The target was the ribosomal subunit interface protein from the Parcubacteria group.

Target sequence: MKIITKYTNFTSTPALDQYIEDKIGALEKYISKLVEKGVAEARVEVARTTKHHQKGDVYHVECNLQMPGKLLRGETEVSDVRVGIDEVKATMDLEIKKYMGRVRPQDSGGQKELRKLRGKE

Starting minibinder sequence: QSEAEWDRNVYLYRKMGEYEEELERRGDEGRLREFYRLIMAAESIAELRRQFRELYRRHYGVDPLAQ

The predicted pose of the binder on its target:
């Protein structure tokens, strides 16, 4: 999966670069066919904000994943960048599953609403 | 450079999303299924763009990307 990472007001490290590649790259398993076709692209930003806290810096972490018909997005503000990447990955995981459930419905065009026969008694 | 390319793809994908939302609103399951098949069958972004424009034109008689 193509991942473009941008750092704003922040100096990265090779360890952090690898952490992002590992965590966000793991999302590819859900969308491998779309990634293979080049129709999915992820952009990650890690930014030190100008917000002031008594206990240190606040970091903004976000991921935008372009998918056919939708831009999937997760974002958070954290005091620990790796925590932010974990949170964003979890959000993207859920968003990807929802998207894939819509574009690859099993043969039924959605739920067979076999109505539960609640009134049968 | 990928910035302009990103913006063009955002525009295409937004128009596709608008089309999907309209079909959902109308309950047009047949066209929704055709739309999703197009997404999963396309071999590239260029093919996806071309096929979406053809699909939309068949439905509405106009180009969805005329901007």
């Amino acid at each position: 999966m193509k991942i473009i990472t941008k750092y704003t007001n922040f100096t990265s490290t090779p360890a952090l670069d690898q952490y992002i590649e590992d965590k966000i790259g793991a999302l590819e398993k859900y969308i491998s066919k779309l990634v293979e076709k080049g129709v999915a692209e992820a952009r990650v930003e890690v930014a030190r904000t100008t917000k002031h806290h008594q206990k240190g810096d606040v970091y903004h972490v976000e991921c935008n994943l372009q998918m056919p018909g939708k831009l999937l997005r997760g974002e958070t503000e954290v005091s620990d960048v790796r925590v932010g990447i974990d949170e964003v990955k979890a959000t993207m995981d859920l968003e990807i599953k929802k998207y894939m459930g819509r574009v690859r419905p099993q043969d039924s065009g959605g739920q067979k609403e076999l109505r539960k026969l609640r009134g049968k008694e | 450079q990928s910035e302009a390319e990103w913006d063009r793809n955002v525009y295409l994908y937004r128009k596709m999303g608008e089309y999907e939302e309209e079909l959902e609103r109308r309950g047009d399951e047949g066209r929704l299924r055709e739309f999703y098949r197009l997404i999963m069958a396309a071999e590239s972004i260029a093919e996806l763009r071309r096929q979406f424009r053809e699909l939309y034109r068949r439905h509405y008689g106009v180009d969805p990307l005329a901007q």

All structures and binding effects described here were predicted rather than measured, and experiments might show otherwise.

The first trial, p.Tyr11Arg, left predicted binding about the same as in the starting design, which remained the reference. Neither tyrosine nor arginine made a lasting target contact from this position in binder helix 1, which probably explained the tolerance.

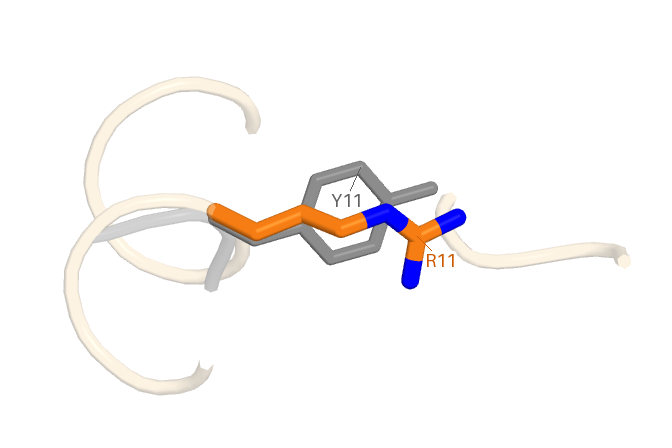
The p.Tyr11Arg site, with the old side chain gray and the new one orange; target residues, blue in close-ups, were too distant to be drawn. The close-ups each come from a single predicted structure, whose polar contacts are dashed; the discussion ignores those that don't recur across predictions.

Predicted affinity after p.Trp6Phe was reduced. Trp6, in binder helix 1, had rested against target Glu41, Arg43, Asn64, Gln66 and Leu71, all on strands, and made a backbone hydrogen bond to Gln66. The variant could not be placed reliably on the target. The smaller phenyl ring presumably covered this broad surface less well than the indole, and tryptophan was retained.

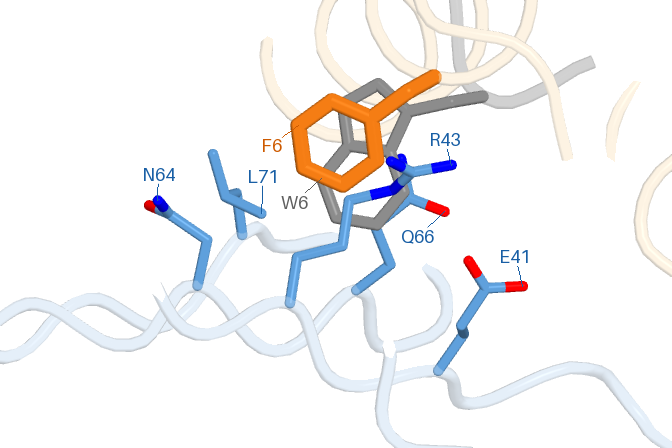
The p.Trp6Phe site with target Glu41, Arg43, Asn64, Gln66 and Leu71.

For p.Ile45Tyr, the prediction was far worse binding. Ile45, in binder helix 3, had made a hydrophobic contact with Val39 in a target loop. With tyrosine no dependable binding mode emerged, suggesting that a long aromatic side chain fitted poorly there. The reference was unchanged.

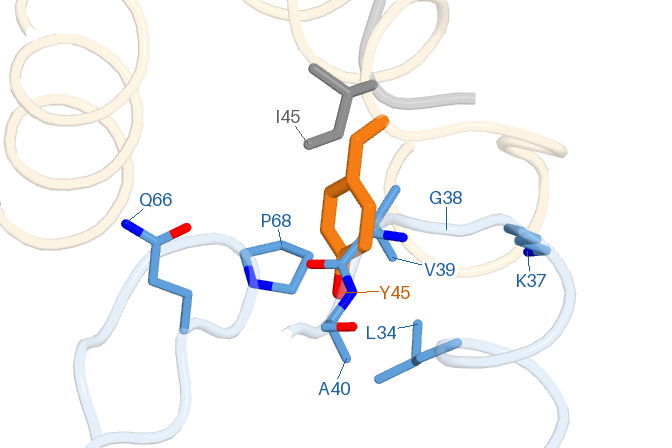
The p.Ile45Tyr variant laid onto the reference pose, near target Lys37, Gly38, Val39 and Pro68.

Next, p.Gly17Trp, p.Ile39Met and p.Ala41Ile were examined together, and modelled binding was greatly diminished. Gly17 in binder helix 1 had grazed target Gly69; in helix 2, Ile39 had leaned on target Pro68 and Ala41 had brushed target Lys37. Added bulk may have crowded these target loops, but the variant's placement was uncertain and no single replacement could be blamed. None was kept.

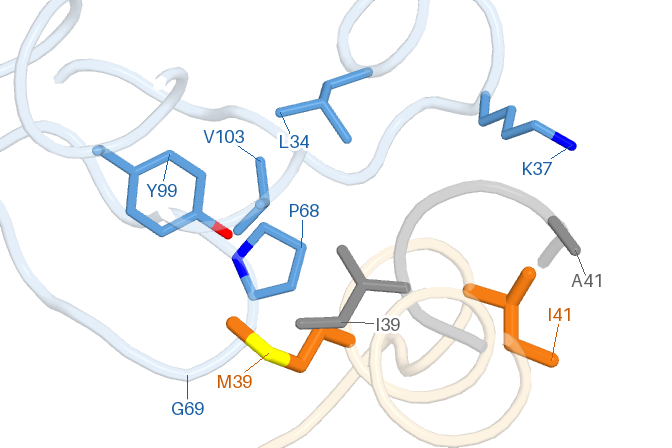
The p.Ile39Met and p.Ala41Ile sites with target Leu34, Lys37, Pro68 and Gly69.

The variant carrying p.Glu3Asp and p.Ser44Glu was predicted to perform far worse than the reference. Glu3 in binder helix 1 had formed a salt bridge with target Arg43, while binder loop residue Ser44 had only skimmed target Lys37 and Val39. No convincing complex was obtained, and the pair was dropped. The shorter aspartate might have fallen short of the arginine, or glutamate might have disturbed the loop.

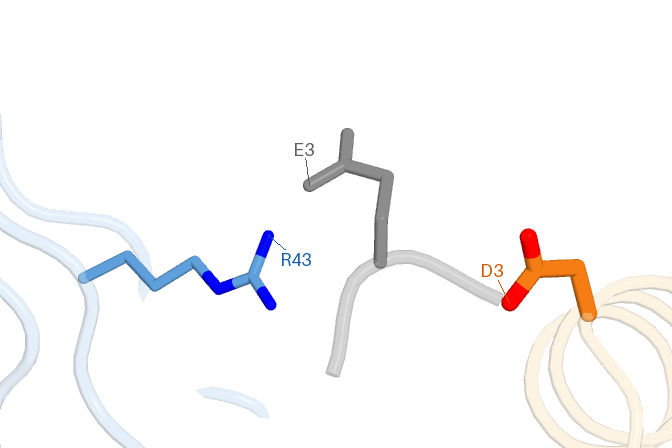
The p.Glu3Asp site, with the variant laid onto the reference pose, beside target Arg43.

Together, p.Ser2Arg and p.Ser44Tyr were expected to weaken binding severely. Ser2 in binder helix 1 had lain just within reach of target Arg43, so arginine there could have introduced charge repulsion. Tyrosine also put a large ring in the binder loop facing target Lys37 and Val39. Without a trustworthy complex, both explanations remained tentative, and the reference stood.

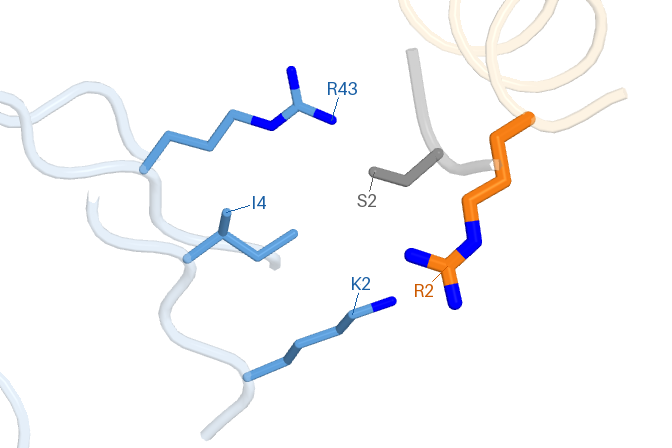
The p.Ser2Arg site, with the variant laid onto the reference pose, near target Lys2, Ile4 and Arg43.

The upshot for p.Ser2Ala with p.Trp6Arg was far poorer predicted binding. Alanine removed a hydroxyl at the edge of the interface, while arginine replaced the binder's broad indole with a flexible, positive side chain next to target Arg43. The variant had no well-defined placement and was discarded. The earlier phenylalanine result made tryptophan loss the likelier cause.

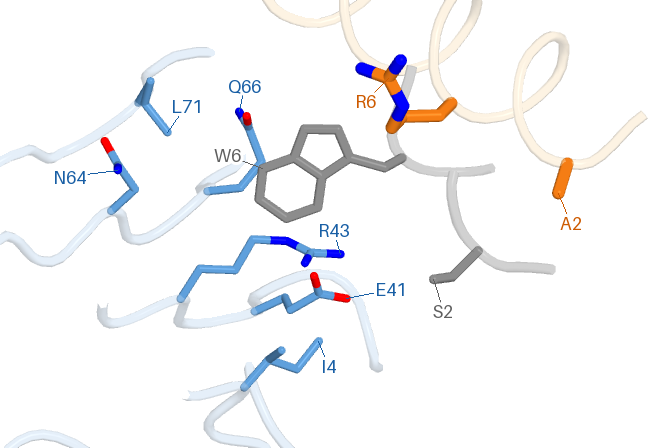
The p.Trp6Arg and p.Ser2Ala sites with target Glu41, Arg43, Asn64, Gln66 and Leu71.

Computed affinity after p.Trp6Phe, p.Ile39Leu and p.Ile45Ala was sharply reduced. These replacements shrank the ring on the target strands, altered the branching against target Pro68 and shortened the side chain meeting target Val39. Several packing losses may have accumulated, although the resulting interface was too uncertain to inspect. The set was rejected.

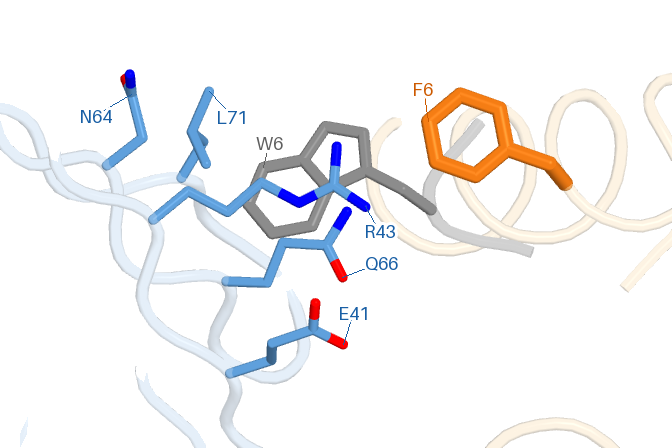
The p.Trp6Phe site, with the variant laid onto the reference pose, among target Glu41, Arg43, Asn64, Gln66 and Leu71.

For p.Arg33Ala with p.Ser44Leu, the call was far weaker predicted binding. Arg33 in binder helix 2 had lacked a stable target partner, and Ser44 had made only glancing contact. The variant could not be positioned with confidence and was set aside. Lost contacts did not explain the drop, although a larger residue at binder position 44 had again accompanied one.

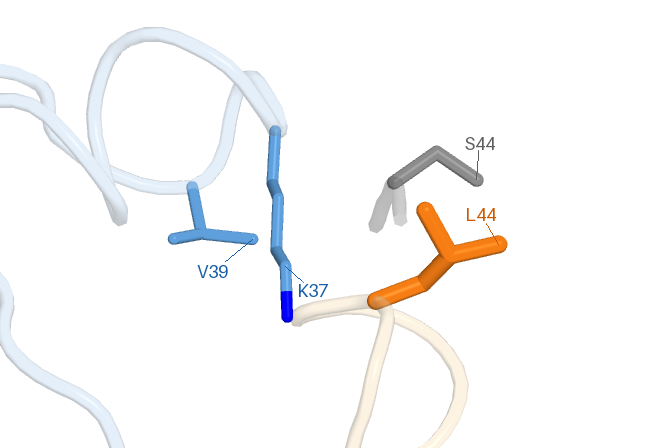
The p.Ser44Leu site with target Lys37 and Val39.

When p.Tyr13Arg and p.Tyr36Phe were examined, predicted binding was strongly diminished. Tyr13 in binder helix 1 had hydrogen-bonded to the backbone of target Val39 and lain along target Gln66, Met67, Pro68 and Gly69. Tyr36 in binder helix 2 had covered target Arg102 and Val103. Losing the ring at position 13 was the more drastic chemical change, but its effect was not isolated, and no reliable arrangement was found. Both tyrosines stayed.

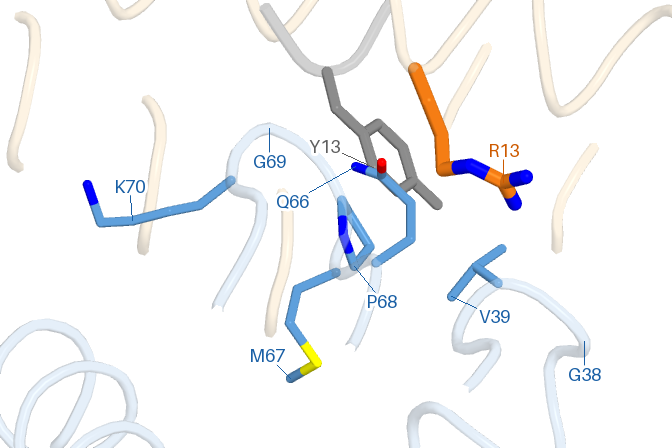
The p.Tyr13Arg site with target Val39, Gln66, Met67, Pro68 and Gly69.

The variant with p.Trp6Phe and p.Met40Phe performed far worse than the reference in the predictions. Met40 in binder helix 2 had nestled against target Leu34 and Val103, with a backbone hydrogen bond to target Lys37. A rigid ring may have suited this space between target helices less well than flexible methionine, compounding the tryptophan loss. The binding geometry was unresolved, and neither replacement was adopted.

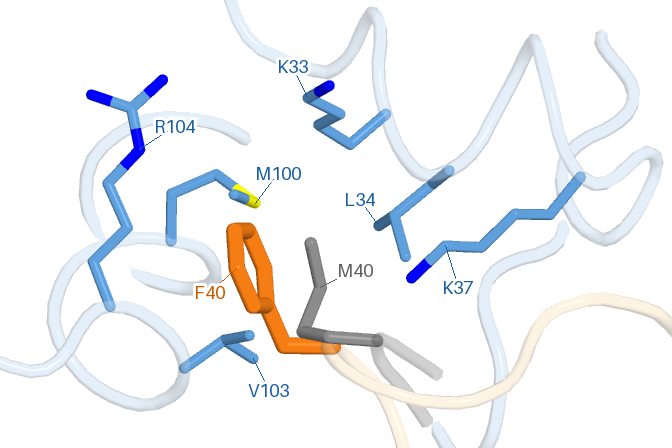
The p.Met40Phe site with target Lys33, Leu34, Lys37, Met100 and Val103.

On its own, p.Ser44Gly was expected to improve binding. Where serine had scarcely reached the target, glycine formed a hydrogen bond between its own backbone and that of target Lys37. Binder Leu48 also gained contact with target Val39. Lacking a side chain, glycine probably let the loop bend or approach more favorably. This variant became the reference.

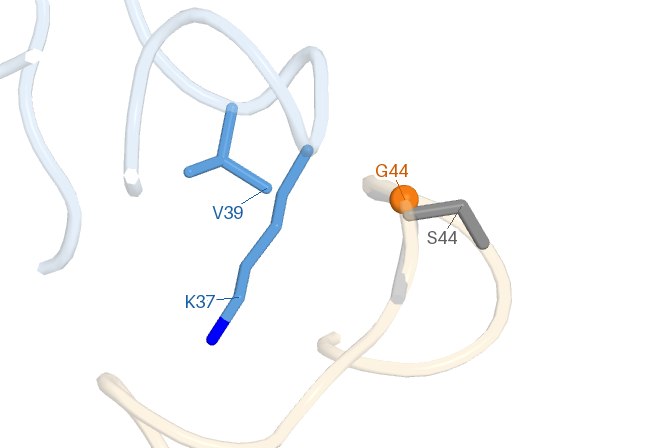
The p.Ser44Gly site with target Lys37 and Val39.

With p.Tyr13Phe and p.Tyr36Lys, the result was far worse modelled binding. Binder Phe13 still lay along target Gln66 to Pro68 and reached Gly69, but had no hydroxyl to bond with the target Val39 backbone. Binder Lys36 kept contact with target Arg102 and Val103 and hydrogen-bonded to the Arg102 backbone. Binder Glu24 gained a salt bridge to that arginine, while binder Leu48 lost target Val39. The missing hydroxyl, or a positive charge replacing the ring beside Arg102, may have outweighed the gains. The pair was not kept.

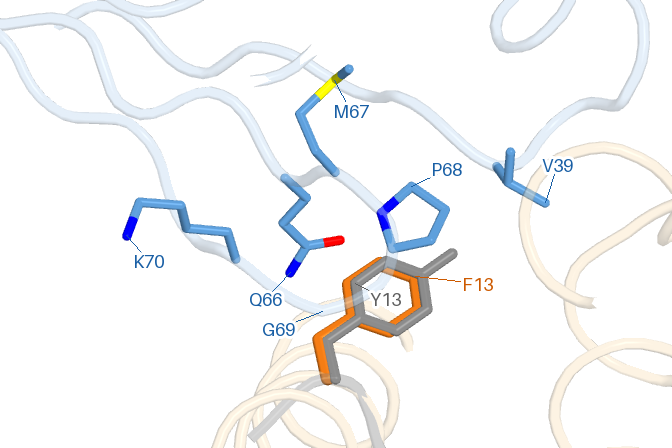
The p.Tyr13Phe site with target Val39, Gln66, Met67, Pro68 and Gly69.

Predicted affinity after p.Phe35Tyr and p.Ala41Glu, both in binder helix 2, was improved. Phe35 had made no persistent contact, whereas Tyr35 lightly touched target Pro68 and Gly69. Glu41, like alanine, only brushed target Lys37, though its charge may have complemented the lysine. Binder Glu24 gained a salt bridge with target Arg102, and binder Gly44 lost its backbone hydrogen bond. These mixed changes did not clearly explain the gain. Both replacements entered the reference.

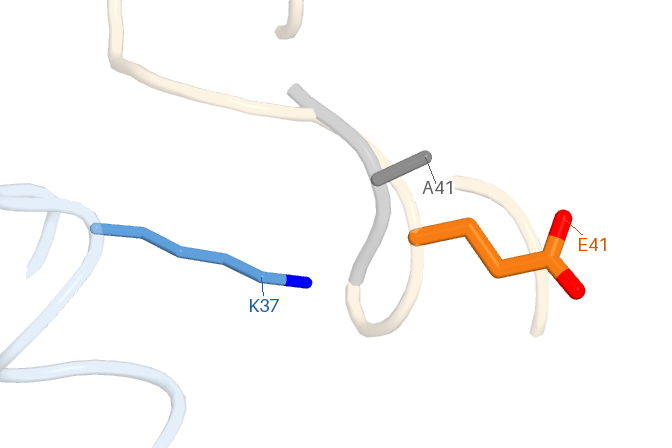
The p.Ala41Glu site with target Lys37.

For p.Arg33His with p.Arg37Gln, the prediction was essentially no difference in binding. Binder Arg33 had come near the like-charged target Arg115, and histidine made no stable contact; position 37, also in helix 2, made none before or after. Neither relieving that possible repulsion nor a new contact between binder Met40 and target Lys33 brought an evident benefit, and the reference was retained.

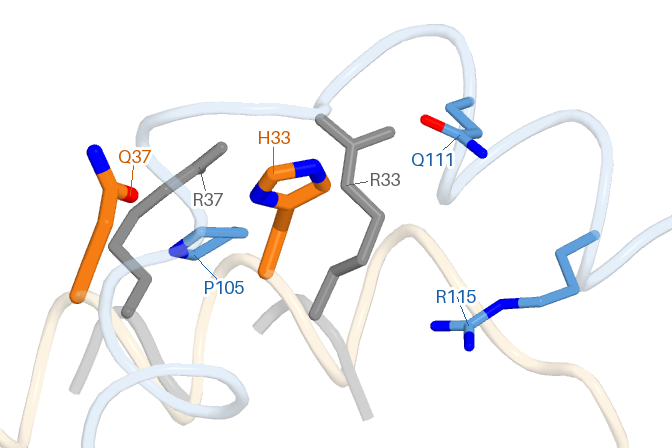
The p.Arg33His and p.Arg37Gln sites with target Pro105, Gln111 and Arg115.

When p.Tyr36Gln was examined, computed binding was diminished. Glutamine stayed against target Val103 and hydrogen-bonded to target Ser108 and the Arg102 backbone, but lost the ring's packing against Arg102. Binder Glu24 also lost its salt bridge, and binder Tyr13 exchanged packing against target Val39 for Gly69. Target Lys37 gained a salt bridge from binder Glu43 and a backbone hydrogen bond from binder Gly44. The new polar bonds apparently could not make up for the aromatic surface, and tyrosine was kept.

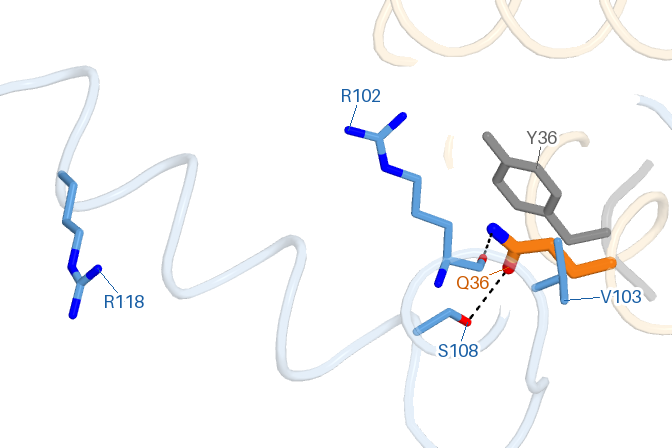
The p.Tyr36Gln site with target Arg102, Val103, Ser108 and Arg118.

The variant combining p.Val10Ala, p.Ile45Val and p.Glu47Asp was predicted to perform better than the reference. In binder helix 3, Ile45 had by then only grazed target Lys37 and Val39, whereas Val45 sat against Val39. Position 10 in helix 1 kept marginal contact with target Gln66, and position 47 still had no steady partner. Binder Trp6 regained target Asn64 and binder Glu43 formed a salt bridge with target Lys37, while binder Leu48 lost target Val39. Smaller side chains may have allowed closer seating, though none was tested alone. All three were carried forward.

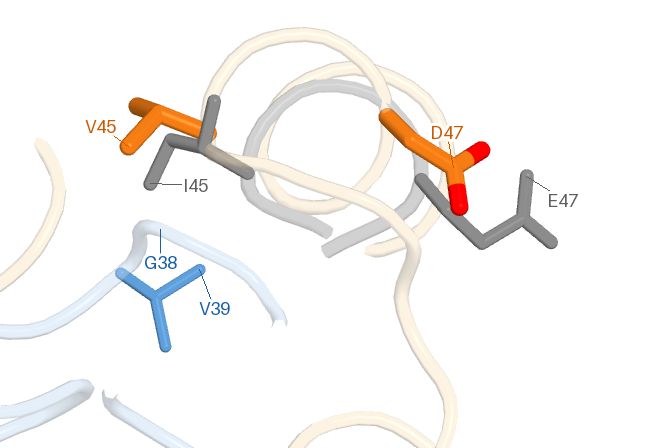
The p.Ile45Val and p.Glu47Asp sites with target Gly38 and Val39.

This design was the best overall, with a confidently modelled interface and far better predicted binding than the start. It carried p.Val10Ala, p.Phe35Tyr, p.Ala41Glu, p.Ser44Gly, p.Ile45Val and p.Glu47Asp.

Final sequence: QSEAEWDRNAYLYRKMGEYEEELERRGDEGRLREYYRLIMEAEGVADLRRQFRELYRRHYGVDPLAQ

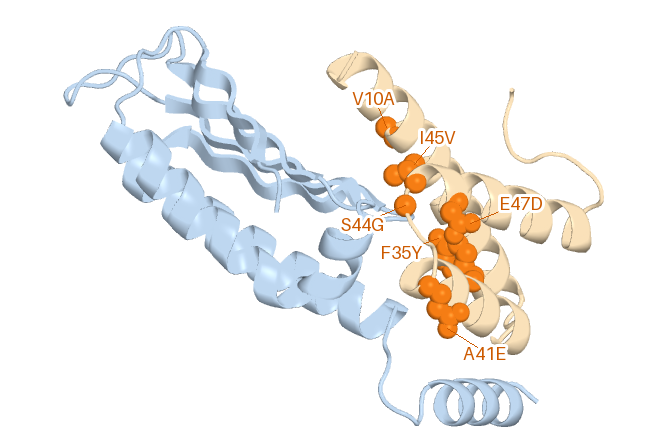
The final complex, with the target pale blue, the binder pale orange and side chains differing from the start as orange spheres.

The predictions favored a binder with aromatic anchors: Trp6 across the target strands, Tyr13 along target Gln66 to Pro68 and hydrogen-bonded to the Val39 backbone, and Tyr36 against target Arg102 and Val103. They also favored glycine at binder position 44 beside target Lys37, and a compact, branched hydrophobic residue at 45 against target Val39. Other features of the preferred interface were not tested singly: binder Met40 between target Leu34 and Val103; binder Met16, Ile39 and Leu48 around target Pro68; and binder Glu3, Glu20 and Glu43 paired with target Arg43, Arg102 and Lys37, respectively. The predictions argued against a smaller ring at binder position 6, glutamine at 36 and tyrosine at 45. On the weaker evidence of combined replacements, they also disfavored large residues at 44, loss of tyrosine at 13 and positive charges beside the target's arginines.